# Design review: a minibinder against a tail fiber assembly protein

Target, tail fiber assembly protein: MTMDYMANNDLMALLMHKYPDLKPGTHYVLVCAIPNEGFSLQEHARIHLWNNDYPQPSQEELVAYWVANQSEILLVALADETRGERNRRLTVADQLVEKAIDKNDPVAERAARDYRQALRDLTNQPGFPETVVWPEIPA

Starting binder: SLTLREMLERAPDDEEIQFKFVSIVAKVFGYENVEVLDLDGGFITVELSNDGTGRTQTLYVERDDDVVEVKTISYQ

Structure prediction before any mutation:
């Protein structure tokens, strides 16, 4: 194992870190090449299209940014993915609270609100985002 | 042993080769699930996803001489 090359996902995480106001797919398209034999990347993913008003960074700049910031880029990406899942579960939690209120069921309401609060507090857990304990959804 | 290019070329006519090809691509990107959206002998379009995330990635995969080129054309 000689070198870990960026796949499209890695370069996307880099660009989201460097340009948080740009959206993948809309403002750029990424490409990588998989060798016909061995099936492991032998070069970094690169920008295929750059459709926005920033100057396009060179491949050399992207690789230098990756080398300098890889751990931070990957950690931020993991946090973002975890918050995305948490937000999806928060939508469900909100529905559970509303349902309990509509039924005048204070036991169910308290359980739903506690679940929702545990989700809101998820990012405060020790070890976030590398270690996450998901609250159990109430019956 | 088949090259990735050969797998892409045979994928329209051989489901076992098609599955092997898209599984290799999904593994390179670290994705658990793959769905074929379109293909012919020169390209294949797949959608990658993982259980429990709300994000998907659409790839356009095209053969070239020594490689298969993979473009991410949509990310949701």
């Amino acid at each position: 194992m000689t070198m870990d090359y960026m796949a499209n996902n890695d370069l996307m995480a880099l660009l989201m870190h460097k340009y948080p106001d740009l959206k993948p797919g809309t403002h750029y398209v990424l490409v990588c090449a998989i060798p016909n034999e061995g099936f492991s990347l032998q070069e970094h993913a690169r920008i295929h299209l750059w459709n926005n008003d920033y100057p396009q960074p060179s491949q050399e700049e992207l690789v230098a940014y990756w080398v300098a910031n890889q751990s931070e880029i990957l950690l931020v990406a993991l946090a973002d993915e975890t918050r995305g899942e948490r937000n999806r579960r928060l939508t469900v939690a909100d529905q559970l609270v509303e349902k309990a209120i509509d039924k005048n069921d204070p036991v169910a309401e308290r359980a739903a609100r506690d679940y929702r609060q545990a989700l809101r507090d998820l990012t405060n857990q020790p070890g976030f985002p590398e270690t996450v304990v998901w609250p159990e959804i109430p019956a | 042993s088949l090259t990735l290019r050969e797998m892409l070329e045979r994928a329209p006519d051989d489901e076992e080769i098609q599955f092997k090809f898209v599984s290799i691509v999904a593994k390179v990107f670290g994705y658990e699930n793959v769905e074929v959206l379109d293909l012919d002998g020169g390209f294949i379009t797949v959608e990658l996803s993982n259980d429990g995330t709300g994000r998907t990635q659409t790839l356009y995969v095209e053969r070239d001489d020594d490689v298969v080129e993979v473009k991410t054309i949509s990310y949701q």

All structures and effects on binding described here were computed, not measured.

## Trial 1

The variant with aspartate 64 to glutamine and threonine 72 to tyrosine was predicted to perform on par with the starting design, which remained the baseline. Tyr72 gave up a hydrogen bond to target Asn8 but added side-chain contact with target Leu30, possibly an even trade. Position 64 stayed peripheral.

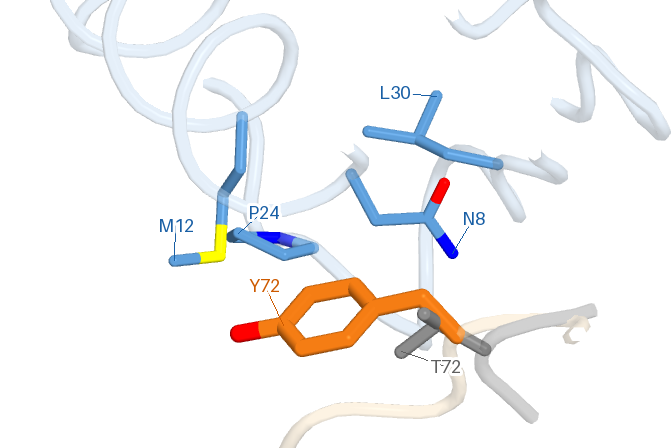
Threonine 72 to tyrosine, with the old side chain gray, the new one orange, and target Asn8, Met12, Pro24 and Leu30 blue. These views use one predicted model apiece and draw its polar contacts as dashes; the text goes by what most predictions agree on, which may be fewer bonds.

## Trial 2

Modeling suggested that, upon changing glycine 54 to serine, valine 68 to threonine and serine 74 to glycine, the binder gained affinity. Ser54 formed new hydrogen bonds with target Arg88. Thr68 kept valine's backbone pairing with target Ile34 and added hydrogen bonds to target Asn36, while position 74 stayed out of contact. Small hydroxyl side chains plausibly suited these polar neighbors, though no change was isolated. This became the baseline.

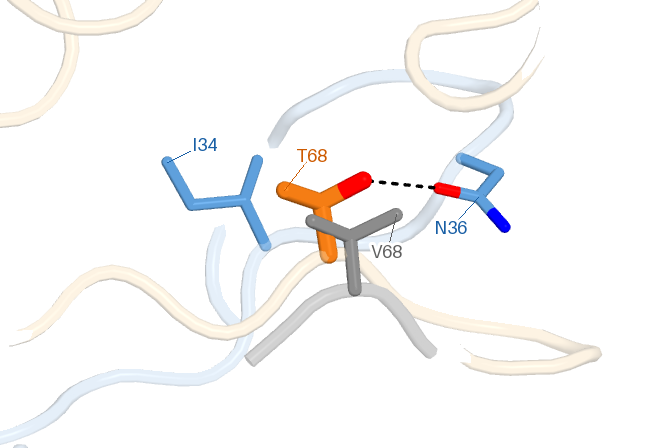
Valine 68 to threonine, beside target Ile34 and Asn36.

## Trial 3

Bearing valine 28 to isoleucine and aspartate 66 to glutamate, the binder had essentially unchanged predicted affinity, and the baseline stood. Ile28 met the same hydrophobic target residues, Ile34 and Leu41. Position 66 still bonded to target Asn36 through its backbone, which a longer side chain need not disturb.

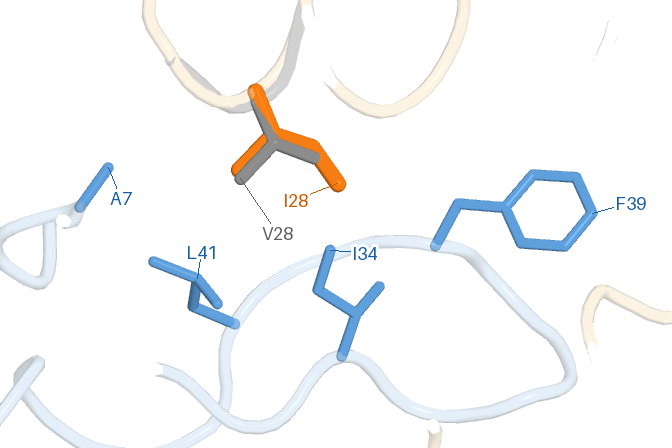
Valine 28 to isoleucine, among target Ala7, Ile34, Phe39 and Leu41.

## Trial 4

With phenylalanine 29 to serine, aspartate 66 to leucine and threonine 68 to leucine, computed binding came out far weaker than for the baseline, which stayed. Ser29 could not replace the ring's packing against target Ala7, Asn8 and Cys32. Leu68 lost threonine's hydrogen bonds to target Asn36, whereas Leu66 kept its backbone bond there. Either loss could have contributed.

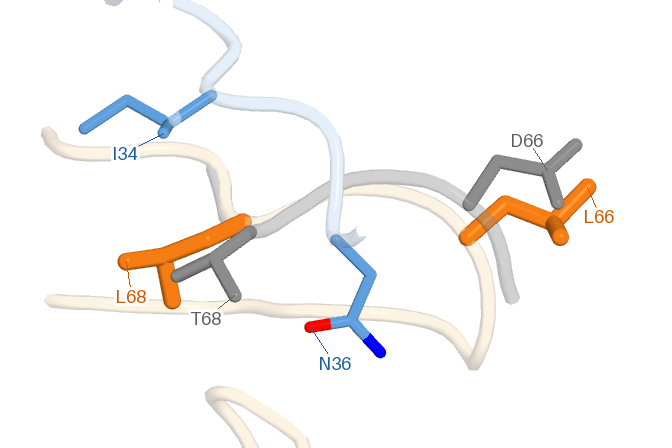
Threonine 68 to leucine and aspartate 66 to leucine, near target Ile34 and Asn36.

## Trial 5

As for aspartate 64 to asparagine and valine 67 to methionine, the modeled binder ended up binding far worse, and both were dropped. Asn64 still bonded to target Asn36, and Met67 added target Pro35 to its contacts with Ala33 and Ile34. These contacts did not explain the decline, but binder Thr3 and Leu4 lost packing, suggesting a disturbed N-terminus.

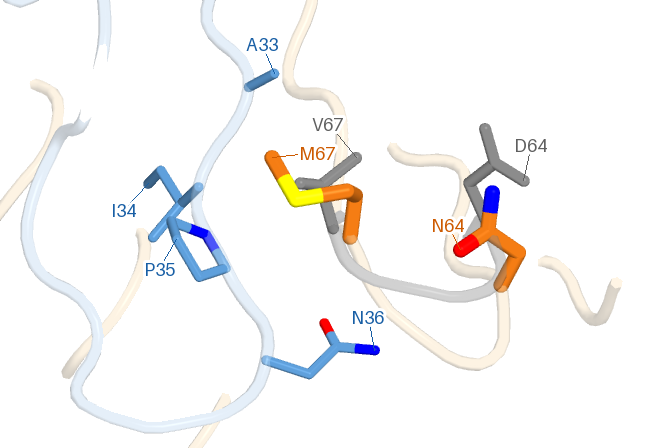
Valine 67 to methionine and aspartate 64 to asparagine, along target Ala33, Ile34, Pro35 and Asn36.

## Trial 6

The variant with phenylalanine 29 to isoleucine, arginine 55 to lysine and tyrosine 75 to phenylalanine was expected to bind far worse and was discarded. Ile29 retained target Ala7 but lost Asn8 and Cys32, so hydrophobicity alone seemed insufficient without the ring's reach. Lys55 preserved the salt bridge to target Glu81, while Phe75 lost target Pro24.

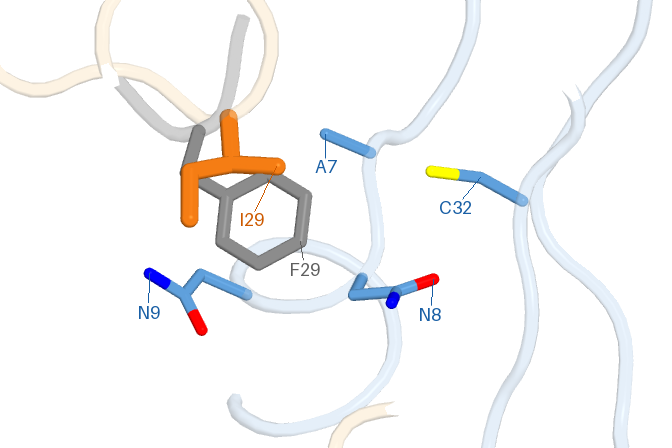
Phenylalanine 29 to isoleucine, facing target Ala7, Asn8, Asn9 and Cys32.

## Trial 7

Combining phenylalanine 29 to tyrosine, isoleucine 73 to leucine and tyrosine 75 to phenylalanine gave a predicted performance far below the baseline, which was kept. Tyr29 traded target Ala7 and Cys32 for Asn9, perhaps because its hydroxyl fitted poorly. Leu73 gained target Val29 and Phe75 gained target Met16, but the binder's N-terminus lost contacts.

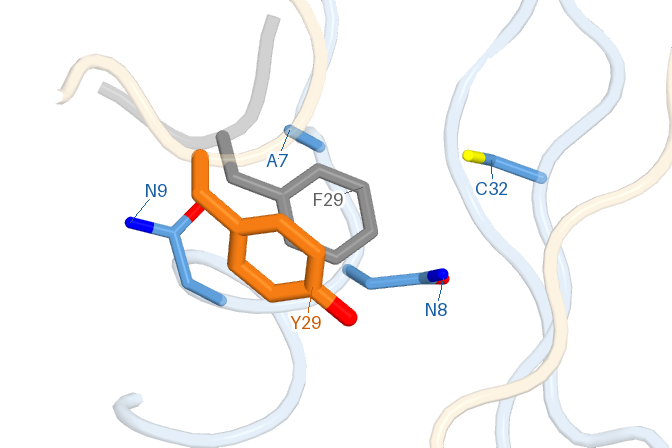
Phenylalanine 29 to tyrosine, with target Ala7, Asn8, Asn9 and Cys32.

## Trial 8

Modeling suggested that changing both tyrosine 31 and tyrosine 75 to tryptophan cost affinity, so neither was kept. In the binder's loop, Tyr31 had hydrogen-bonded to target Asn9 and Glu81, whereas Trp31 only grazed Asn9. Trp75 extended its packing to target Gly25, which apparently did not offset the lost polar bridge.

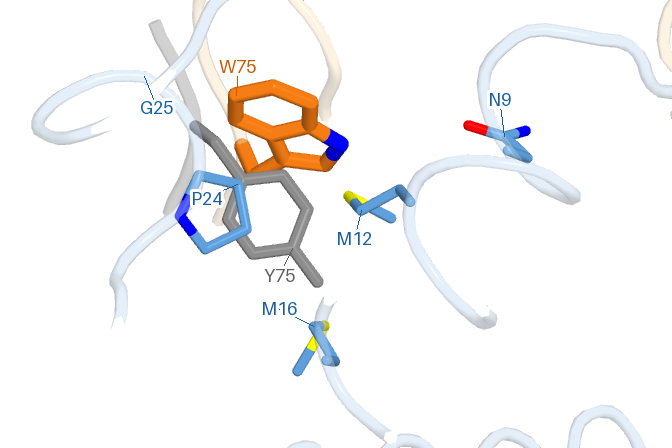
Tyrosine 75 to tryptophan, near target Asn9, Met12, Met16, Pro24 and Gly25.

## Trial 9

Bearing leucine 4 to glutamate, serine 54 to alanine and arginine 55 to tyrosine, the binder was predicted to bind less strongly, and the baseline held. Leu4, in the first helix, had rested against target Ile34, Asn36 and Phe39. Glu4 left this largely hydrophobic patch, a poor setting for a charge. Ala54 lost the hydrogen bonds to target Arg88, and Tyr55 replaced the salt bridge to target Glu81 with a hydrogen bond.

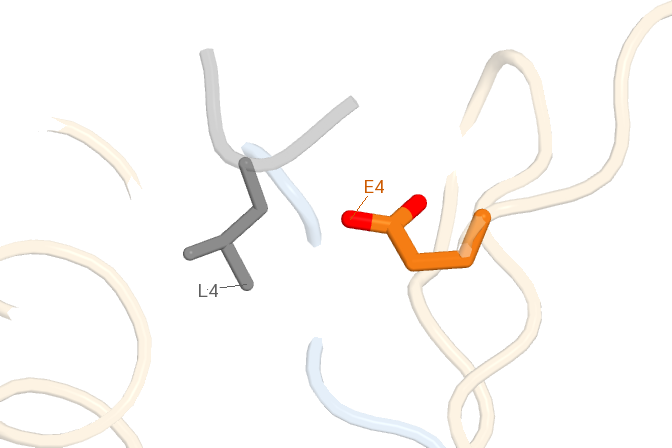
Leucine 4 to glutamate, with the old binder laid onto the new pose and no target residue close enough to draw.

## Trial 10

With leucine 4 to alanine and phenylalanine 29 to valine, computed binding came out far weaker, and both were dropped. Ala4 made no lasting contact, and Val29 offered only a backbone hydrogen bond to target Asn9. Both side chains were probably too short to fill the sites they inherited.

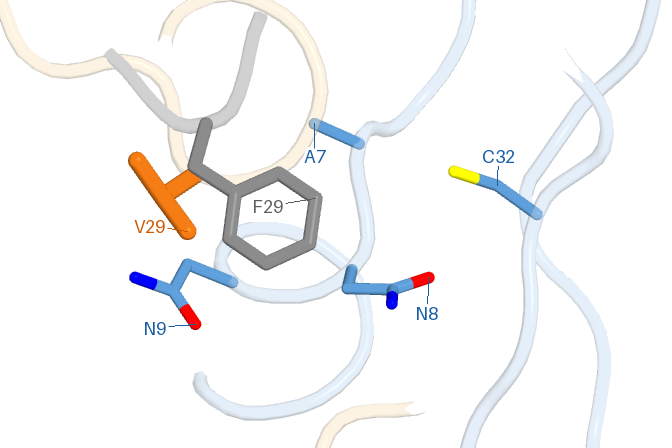
Phenylalanine 29 to valine, opposite target Ala7, Asn8, Asn9 and Cys32.

## Trial 11

As for glutamate 47 to leucine and lysine 71 to tyrosine, the modeled binder ended up binding better and became the baseline. Leu47 lay against target Arg88, where glutamate had made no stable contact. Tyr71, on the binder's last strand, added target Val29 to lysine's partners, Val31 and His48; a broad ring plausibly covered these valines better. Binder Ser54 also gained hydrogen bonds to target Glu81 and Glu85. The two changes could not be credited separately.

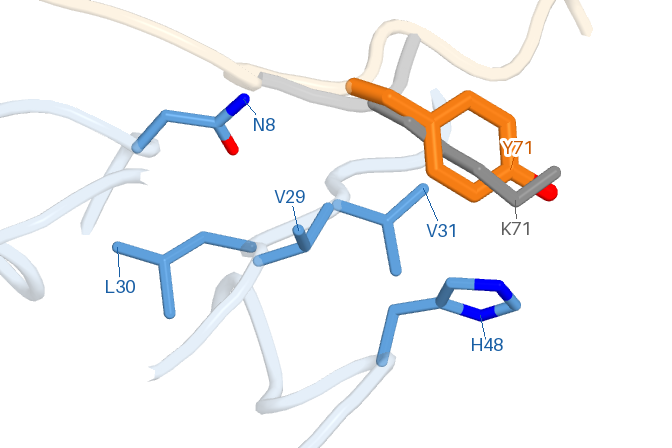
Lysine 71 to tyrosine, with target Asn8, Val29, Leu30, Val31 and His48.

## Trial 12

The variant with serine 23 to threonine, arginine 63 to proline and glutamate 69 to lysine was expected to bind about equally, leaving the baseline in place. Positions 23 and 63 lay outside the interface. Lys69 lost the salt bridge to target Arg46 and leaned on target Val31 instead, suggesting that the bridge was dispensable.

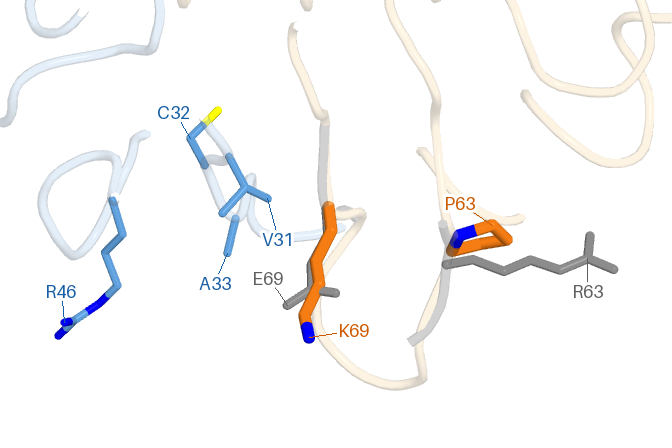
Glutamate 69 to lysine and arginine 63 to proline, with target Val31, Cys32, Ala33 and Arg46.

## Trial 13

The variant with glycine 42 to asparagine and glutamate 69 to lysine performed far worse in prediction and was discarded. Lys69 again exchanged target Arg46 for Val31, as in trial 12, so suspicion fell on Asn42. It touched no target residue, but its loop may have needed glycine's flexibility. Elsewhere, binder Arg55 lost its salt bridge to target Asp80.

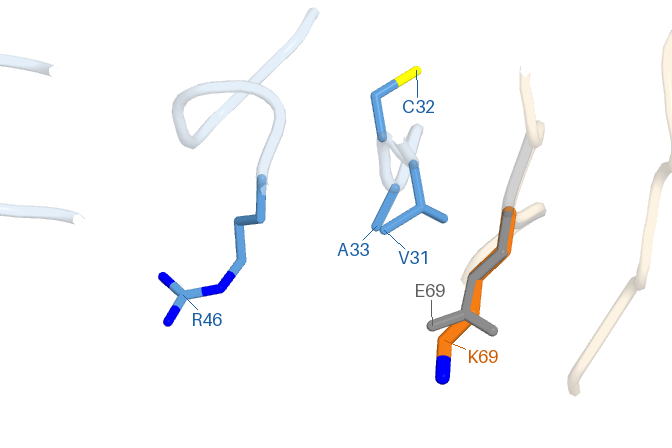
Glutamate 69 to lysine, beside target Val31, Cys32, Ala33 and Arg46.

## Trial 14

Modeling suggested that, upon changing glutamate 69 to lysine and isoleucine 73 to valine, the binder retained its affinity, and the baseline stood. Lys69 behaved as before, and the shorter Val73 only brushed target Val29. Neither that packing nor the Arg46 salt bridge seemed essential, which further implicated Asn42 in trial 13.

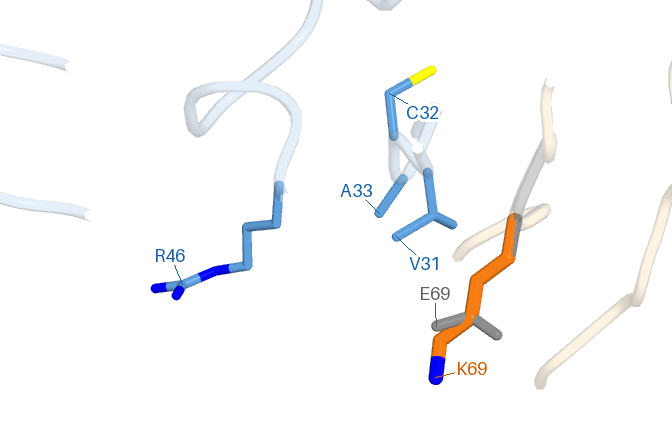
Glutamate 69 to lysine, shown with target Val31, Cys32, Ala33 and Arg46.

## Trial 15

Bearing glycine 52 to methionine and threonine 68 to tyrosine, the binder had lower predicted affinity, and neither change was kept. Met52 reached target Trp134 from a loop. Tyr68 lay against target Asn36 without threonine's hydrogen bonds, and binder Leu4 lost target Phe39, possibly through crowding.

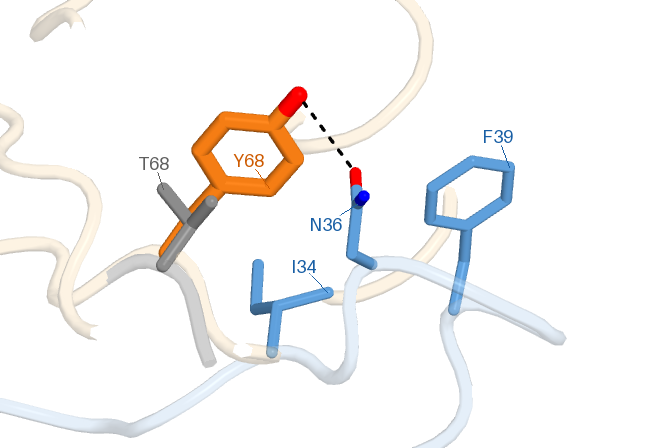
Threonine 68 to tyrosine, near target Ile34, Asn36 and Phe39.

## Trial 16

With valine 28 to glutamate and threonine 68 to tryptophan, computed binding came out far weaker, and the baseline stayed. The binder shifted on the target. Glu28 abandoned hydrophobic target Ile34 and Leu41 for hydrogen bonds with Asn8 and Asn9. Trp68 still bonded to target Asn36, but binder Thr3 and Leu4 lost packing. The charge, the bulk or both may have forced the shift.

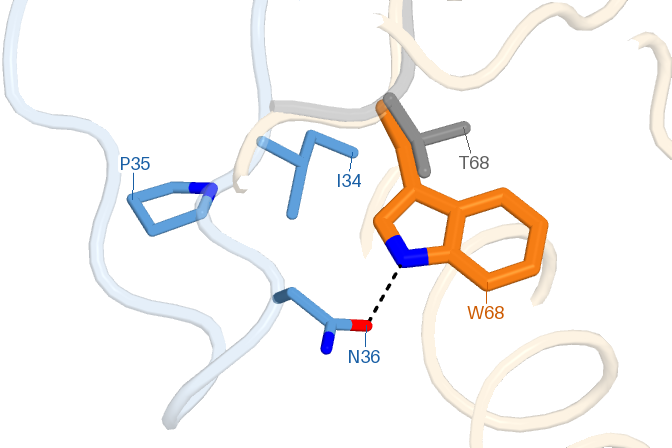
Threonine 68 to tryptophan, beside target Ile34, Pro35 and Asn36.

## Trial 17

As for leucine 4 to aspartate, valine 28 to methionine and tyrosine 71 to serine, the modeled binder ended up binding far worse and was discarded. Asp4 retained only target Phe39, and Ser71 largely uncovered target Val29, Val31 and His48. Met28 kept valine's partners, making the two small polar replacements the likelier causes.

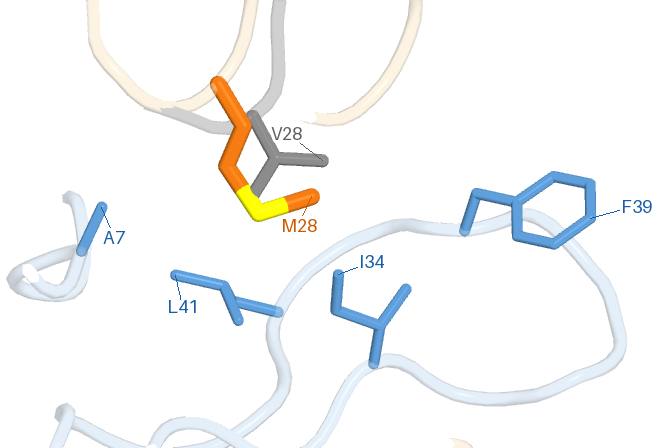
Valine 28 to methionine, among target Ala7, Ile34, Phe39 and Leu41.

## Trial 18

The variant with leucine 4 to phenylalanine, isoleucine 24 to tryptophan and phenylalanine 29 to leucine was expected to bind worse, and the baseline held. Trp24, in the second helix, spread from target Phe39 to Ile34 and Asn36, perhaps displacing Phe4, which lost contact. Leu29 kept target Asn8 but, like every replacement there, lost Cys32.

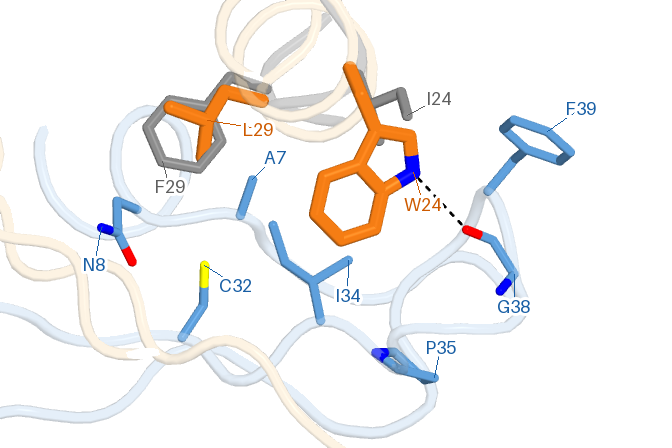
Isoleucine 24 to tryptophan and phenylalanine 29 to leucine, with target Ala7, Asn8, Cys32, Ile34 and Phe39 among the neighbors.

## Trial 19

The variant with arginine 5 to glutamine and aspartate 66 to isoleucine was predicted to match the baseline and was not adopted. Position 5 remained marginal, and Ile66 preserved the backbone bond to target Asn36, so neither side chain appeared important.

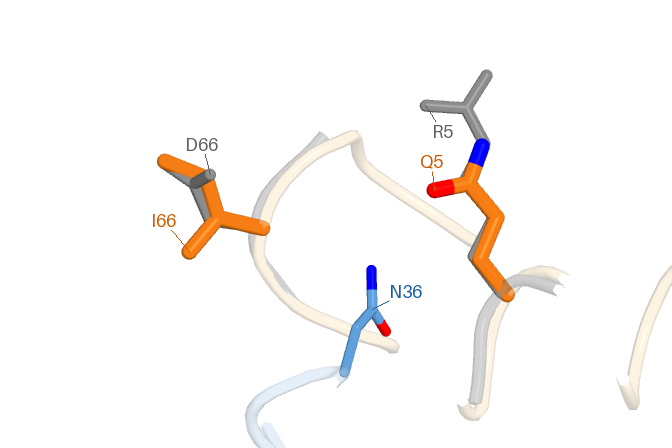
Aspartate 66 to isoleucine and arginine 5 to glutamine, near target Asn36.

## The final design and what the target favors

The best design came from trial 11 and carried the changes of trials 2 and 11: Leu47, Ser54, Thr68, Tyr71 and Gly74. Its interface was confidently modeled, and its predicted binding was far better than the starting design's.

Final binder: SLTLREMLERAPDDEEIQFKFVSIVAKVFGYENVEVLDLDGGFITVLLSNDGTSRTQTLYVERDDDVTEVYTIGYQ

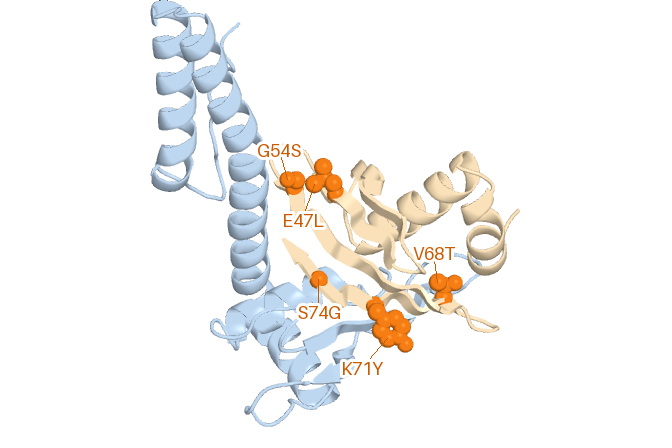
The final complex, with the target pale blue, the binder pale orange and the changed side chains as orange spheres.

Because changes came in groups, the preferences at single positions remained inferences. The predictions favored a binder strand whose backbone, at positions 68, 70 and 72, paired with target Ile34, Cys32 and Leu30. Along it, they favored a small hydroxyl side chain at 68 for target Asn36 and an aromatic ring at 71 over target Val29, Val31 and His48.

From the binder's helices, they favored leucine at 4 against target Ile34 and Phe39, an aliphatic residue at 28 against Ile34 and Leu41, and phenylalanine at 29 against Ala7, Asn8 and Cys32. Around the target's Asp80 to Arg88 stretch, they favored binder Tyr31 and Ser54 for hydrogen bonds, Arg55 for salt bridges and Leu47 for packing.

Binder positions 5, 23, 63, 66, 69 and 73 tolerated the changes tried. The predictions argued against replacing binder Leu4 or Phe29, putting a charge at 28 or bulk at 68, and shrinking Tyr71. Less directly, they warned against altering Gly42 or pairing Asn64 with Met67. Weaker variants often lost the contacts of binder Thr3 and Leu4, even when they gained others elsewhere.